# Design review: an antibody Fv against a Solirubrobacter FHA domain-containing protein

The starting design is an antibody Fv that sits across the strands, loops and C-terminal helix of its target, an FHA domain-containing protein from Solirubrobacter. All structures and outcomes here are model predictions, untested by experiment.

Target sequence: MRLSPRTTRHAVVDGAPAAGRYLEADDTLVPVMGTVTRLGRSLSADIEIDEPSVSRRHALIVRQDGQTYLLDDGSRNGTWHNGIRVDRAVLSDGDTIDLGTARLSYVEVVETETEDLRLIAA

Starting design: VH: QVQLVQSGAEVKKPGSSVKVSCKASGGSFRNSAISWVRQAPGQGLEWMGGILPNDGLTNYAQKFQGRVTITADESTSTAYMELSSLRSEDTAVYYCARIAYSSRSLQFWGQGTLVTVSS VL: DIVMTQSPDSLAVSLGERATINCKSSQSLFYSNTGKNRLAWYQQKPGQPPKLLIYWASNRASGVPDRFSGSGSGTDFTLTISSLQAEDVAVYYCQQRYSGRLTFGQGTKVEIK

Binder residues are marked HC (heavy chain) or LC (light chain), and unmarked residues belong to the target. Numbering runs sequentially along each chain rather than following an antibody scheme.

CDR-H3 lies between the target's strands and helix. CDR-H1 meets the loops around Asp14 and Asp27, while CDR-H2 reaches Gly15 and the helix end. The light chain touches the helix and the region around Asp93.

## 1. HC Tyr101Leu

With HC Tyr101Leu, the variant is predicted to bind about as tightly as the starting design. This CDR-H3 tyrosine packs against Pro17, Leu29, Val107 and Leu117, and its backbone hydrogen-bonds to Glu24. Leucine keeps everything except the Val107 contact, suggesting that this hydrophobic patch does not require an aromatic ring. The tyrosine stays.

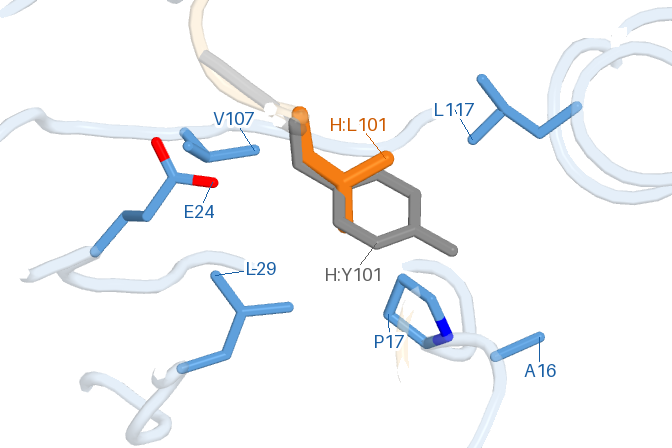
HC Tyr101Leu near Pro17, Glu24, Leu29, Val107 and Leu117, with the old side chain gray, the new one orange and target residues blue. Dashes in these pictures mark polar contacts in a single prediction; some don't hold up in repeat predictions, and the text doesn't count them.

## 2. HC Gly50Tyr

Predicted binding after HC Gly50Tyr is greatly reduced. The CDR-H2 glycine only grazes Ala122, the target's last residue, and the tyrosine variant cannot be placed reliably. There is probably too little room for a ring here, and glycine is retained.

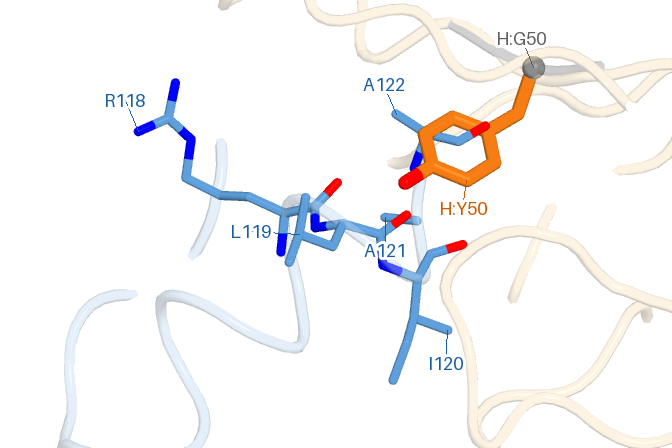
HC Gly50Tyr overlaid on the earlier design's pose, beside Arg118 through Ala122.

## 3. HC Tyr101Asn

Given HC Tyr101Asn, binding is expected to fall far short of the starting design's. The tyrosine's packing on the hydrophobic patch gives way to an uncertain binding mode. Since leucine is tolerated, the likely problem is a small polar amide facing nonpolar side chains that cannot satisfy its hydrogen bonds. The substitution is dropped.

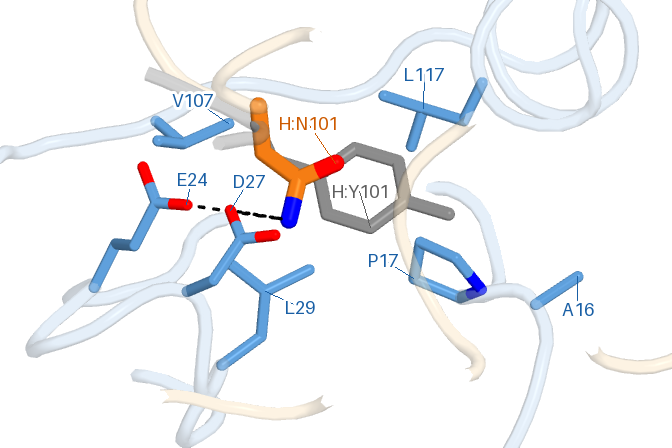
HC Tyr101Asn with Pro17, Glu24, Leu29, Val107 and Leu117.

## 4. HC Ser102Leu

HC Ser102Leu is predicted to be strongly unfavorable. This CDR-H3 serine hydrogen-bonds to Glu24 through both backbone and side chain, whereas the leucine variant has no dependable pose. Replacing the hydroxyl with nonpolar bulk plausibly crowds the carboxylate and deprives it of a partner. Serine remains.

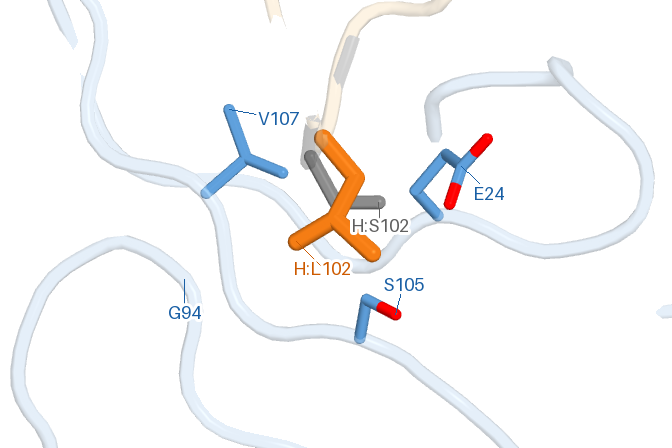
HC Ser102Leu with Glu24, Gly94, Ser105 and Val107.

## 5. HC Arg104His

Modelled binding by the HC Arg104His variant trails the starting design badly. From CDR-H3, the arginine forms salt bridges with Asp93 and Glu113 and hydrogen-bonds to the Glu108 backbone, linking a loop, the helix and a strand. With histidine, no convincing complex emerges. Shorter and mostly neutral, it probably cannot serve both acids, and it is not kept.

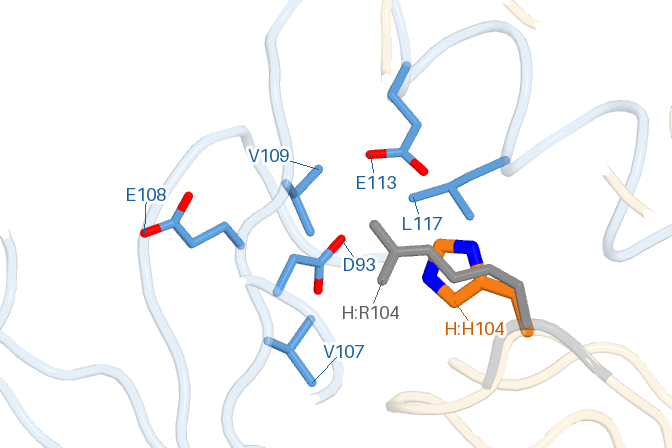
HC Arg104His overlaid on the earlier design's pose, near Asp93, Glu108 and Glu113.

## 6. HC Arg104Tyr

HC Arg104Tyr amounts to a large predicted setback. Again the arginine's network is replaced by an unresolved pose. Tyrosine reaches farther than histidine but carries no positive charge, so together the two variants suggest that this acidic site needs a long cation. The starting design remains the best so far.

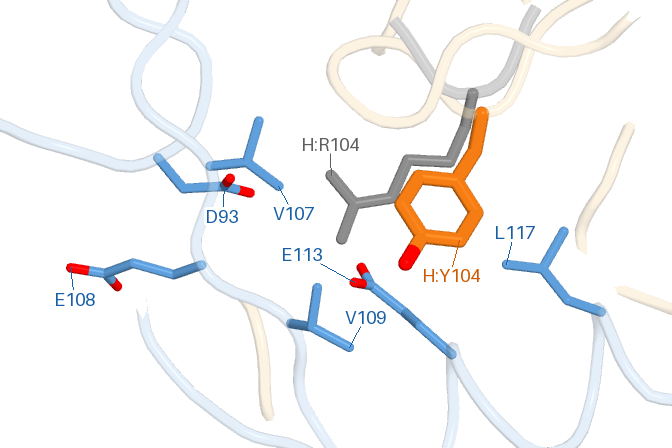
HC Arg104Tyr near Asp93, Glu108 and Glu113.

## 7. HC Asp55Trp

With HC Asp55Trp, the variant is predicted to bind much like the starting design. This CDR-H2 position trades a salt bridge with Arg118 for packing against Gly15 and Ala16. Elsewhere, LC Asn33 engages Thr112 more fully and LC Ser62 packs against Arg103. The gains may simply offset the lost charge pair, and aspartate stays.

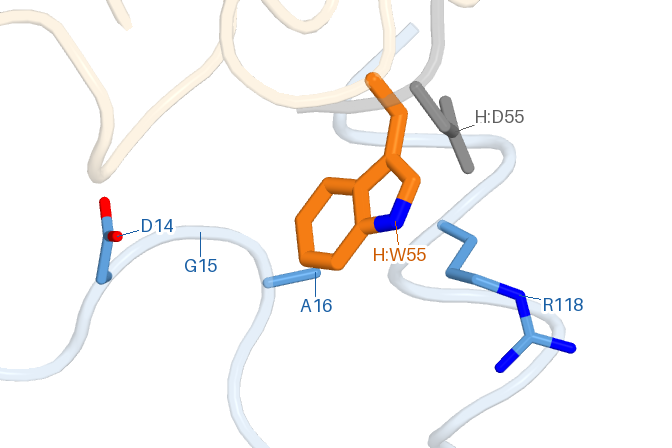
HC Asp55Trp with Asp14, Gly15, Ala16 and Arg118.

## 8. LC Asn33Asp

Predicted binding after LC Asn33Asp is improved. In CDR-L1, both the old amide and the new carboxylate hydrogen-bond to Thr112 on the helix, so the contacts alone do not explain the gain. A charged acceptor may make that bond stronger. This variant becomes the best design so far.

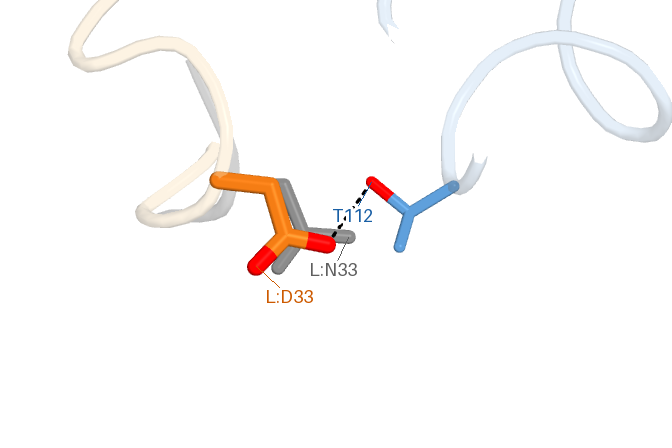
LC Asn33Asp beside Thr112.

## 9. LC Trp56Asn

Given LC Trp56Asn, the variant is expected to roughly equal the best design so far. The CDR-L2 tryptophan rests on Asp93 and Gly94, while asparagine makes no lasting contact. LC Lys36 gains a salt bridge with Asp93, which may compensate for the missing ring. Tryptophan is retained.

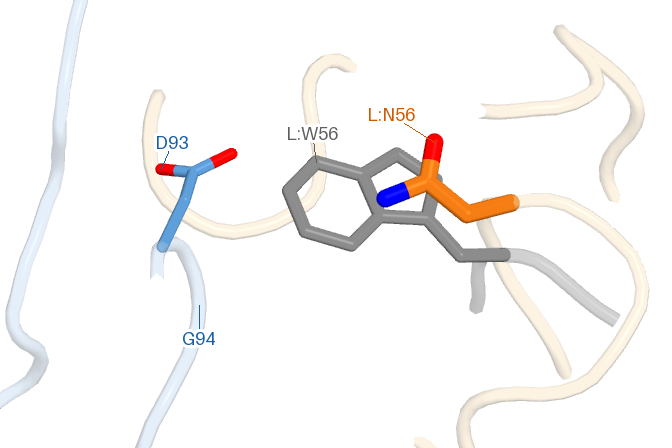
LC Trp56Asn beside Asp93 and Gly94.

## 10. HC Ile99Phe

HC Ile99Phe is predicted to be favorable. The CDR-H3 isoleucine packs only against Ala121, whereas phenylalanine covers Leu117, Ile120 and Ala121. Fuller burial of this nonpolar helix face is the likely benefit. Elsewhere, LC Arg97 gains a salt bridge with Asp116, and HC Asn31 exchanges its hydrogen bonds to the Val13 and Gly15 backbones for packing on Gly15. The substitution is carried forward alongside LC Asn33Asp.

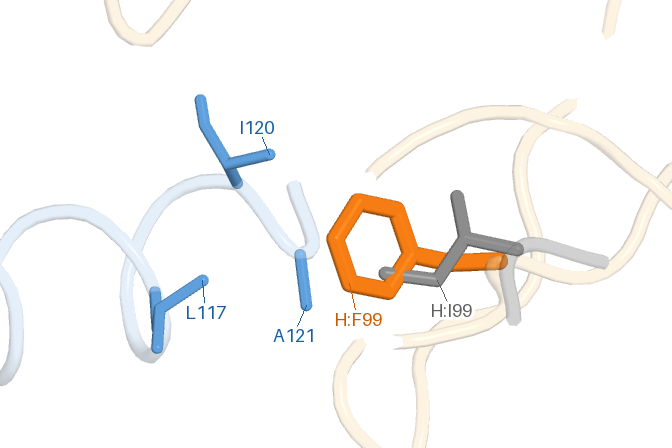
HC Ile99Phe with Leu117, Ile120 and Ala121.

## 11. HC Ala100Ser

Modelled binding by the HC Ala100Ser variant resembles that of the best design so far. The CDR-H3 alanine just brushes Glu24, and serine adds a hydrogen bond to it, but the salt bridge between LC Arg97 and Asp116 disappears. Another donor may add little where HC Ser102 already engages Glu24. Alanine stays.

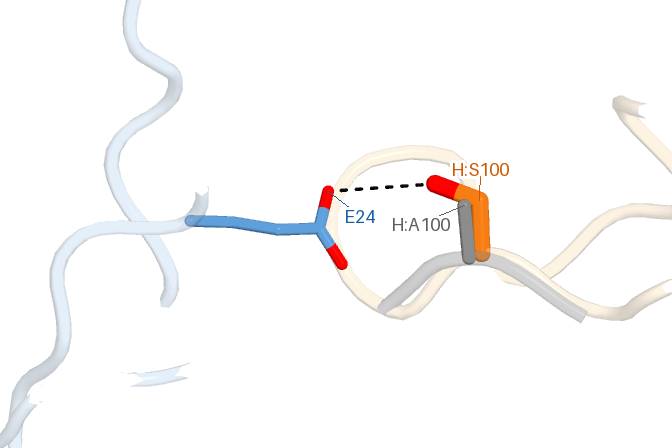
HC Ala100Ser beside Glu24.

## 12. LC Ser99Met

LC Ser99Met comes out as a neutral change in predicted binding. The CDR-L3 serine scarcely reaches Ile120. Methionine packs against Glu115 and Asp116, with a backbone hydrogen bond to the latter, while LC Tyr31 loses its bond to the Thr112 backbone. Nonpolar packing on acidic residues probably offers little, and the substitution is not adopted.

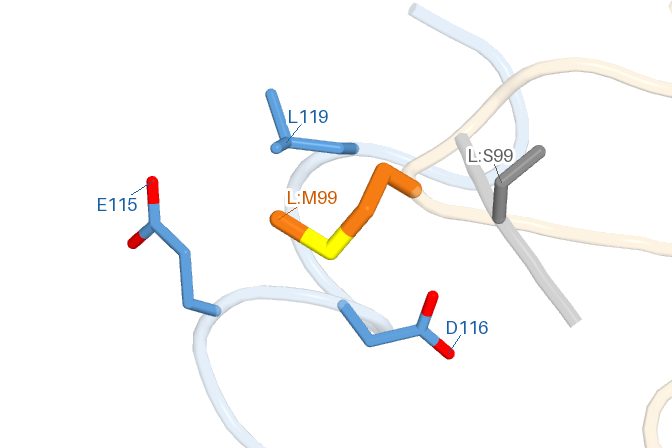
LC Ser99Met with Glu115, Asp116 and Leu119.

## 13. HC Phe29Leu

With HC Phe29Leu, the variant is predicted to bind more tightly than the best design so far. The CDR-H1 phenylalanine makes only glancing contact with Asp27, and leucine has no persistent target contact.

The changes lie elsewhere. HC Asn31 hydrogen-bonds to the backbone of Val13 and no longer to that of Asp27, and LC Arg97 gains a bond to the Ala122 backbone. HC Arg30 loses its packing on Asp14, and HC Arg98 its salt bridge with Asp27. This mixed exchange does not clearly explain the gain, though the loop may be settling differently. The substitution is carried forward.

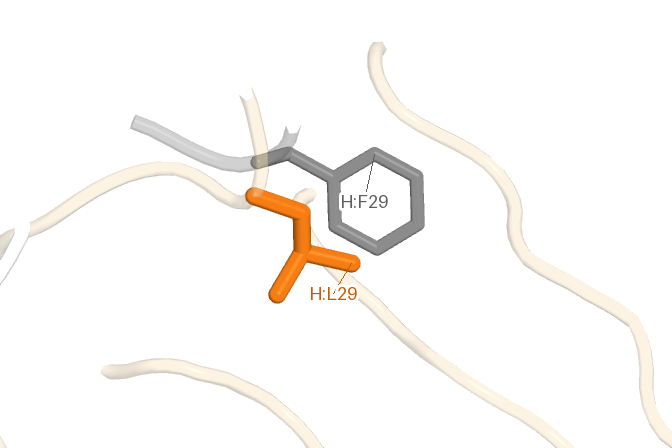
HC Phe29Leu, with no target residue close enough to be drawn.

## 14. LC Arg97Val

Predicted binding after LC Arg97Val is improved. The CDR-L3 arginine packs on Ile120 and hydrogen-bonds to the backbones of Leu119, Ile120 and Ala122, while valine only skims Ile120.

Elsewhere, HC Asn31 and HC Asp55 gain hydrogen bonds to the backbones of Gly15 and Ala16, respectively, and LC Tyr31 packs on Glu113. LC Asp33 loses packing on Thr112, and LC Arg38 loses a salt bridge with Asp116. A smaller, uncharged side chain may let the Fv seat better or avoid the cost of burying a charge. The substitution is kept.

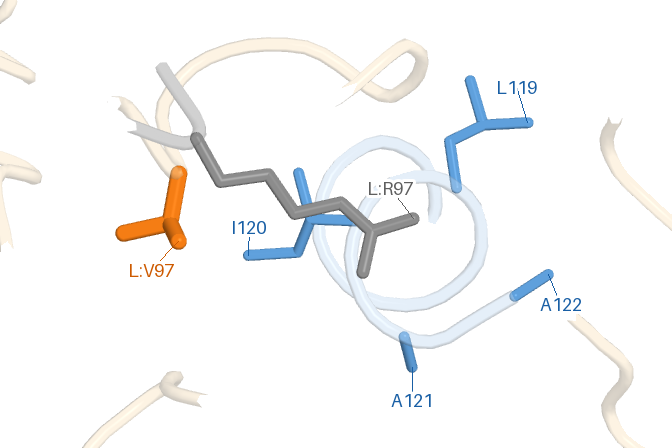
LC Arg97Val with Leu119, Ile120, Ala121 and Ala122.

## The resulting design

The best design overall combines HC Phe29Leu + HC Ile99Phe + LC Asn33Asp + LC Arg97Val. It is predicted to bind far better than the starting design, with a confidently modelled interface.

Final sequence: VH: QVQLVQSGAEVKKPGSSVKVSCKASGGSLRNSAISWVRQAPGQGLEWMGGILPNDGLTNYAQKFQGRVTITADESTSTAYMELSSLRSEDTAVYYCARFAYSSRSLQFWGQGTLVTVSS VL: DIVMTQSPDSLAVSLGERATINCKSSQSLFYSDTGKNRLAWYQQKPGQPPKLLIYWASNRASGVPDRFSGSGSGTDFTLTISSLQAEDVAVYYCQQVYSGRLTFGQGTKVEIK

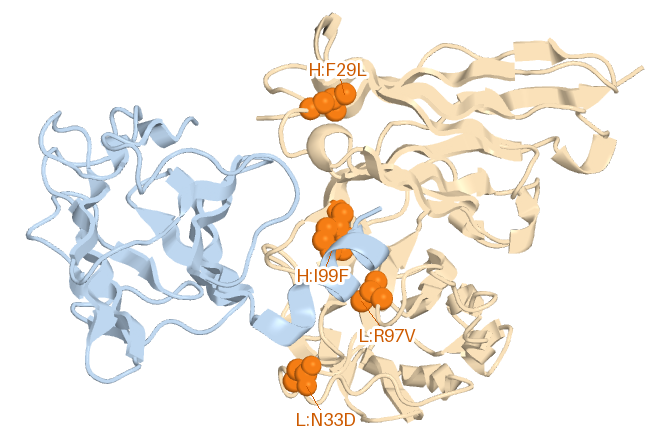
The whole final complex, with the target pale blue, the binder pale orange and side chains that differ from the start shown as orange spheres.

## What this target wants

The predictions favor an interface built around CDR-H3. HC position 101 suits a sizable hydrophobic residue, tyrosine or leucine, against Pro17, Leu29 and Leu117. HC position 102 suits a small hydrogen-bond donor facing Glu24, and HC position 104 an arginine spanning Asp93 and Glu113. Phenylalanine at HC position 99 covers the helix's nonpolar face.

Around that core, the models prefer aspartate at LC position 33 beside Thr112, and the smaller nonpolar residues leucine at HC position 29 and valine at LC position 97. Neither of the last two makes much direct contact, while the added contacts from HC Ala100Ser and LC Ser99Met bring no predicted gain.

The predictions argue against a bulky ring at HC position 50, a small polar residue at HC position 101, nonpolar bulk at HC position 102, and loss of the positive charge at HC position 104.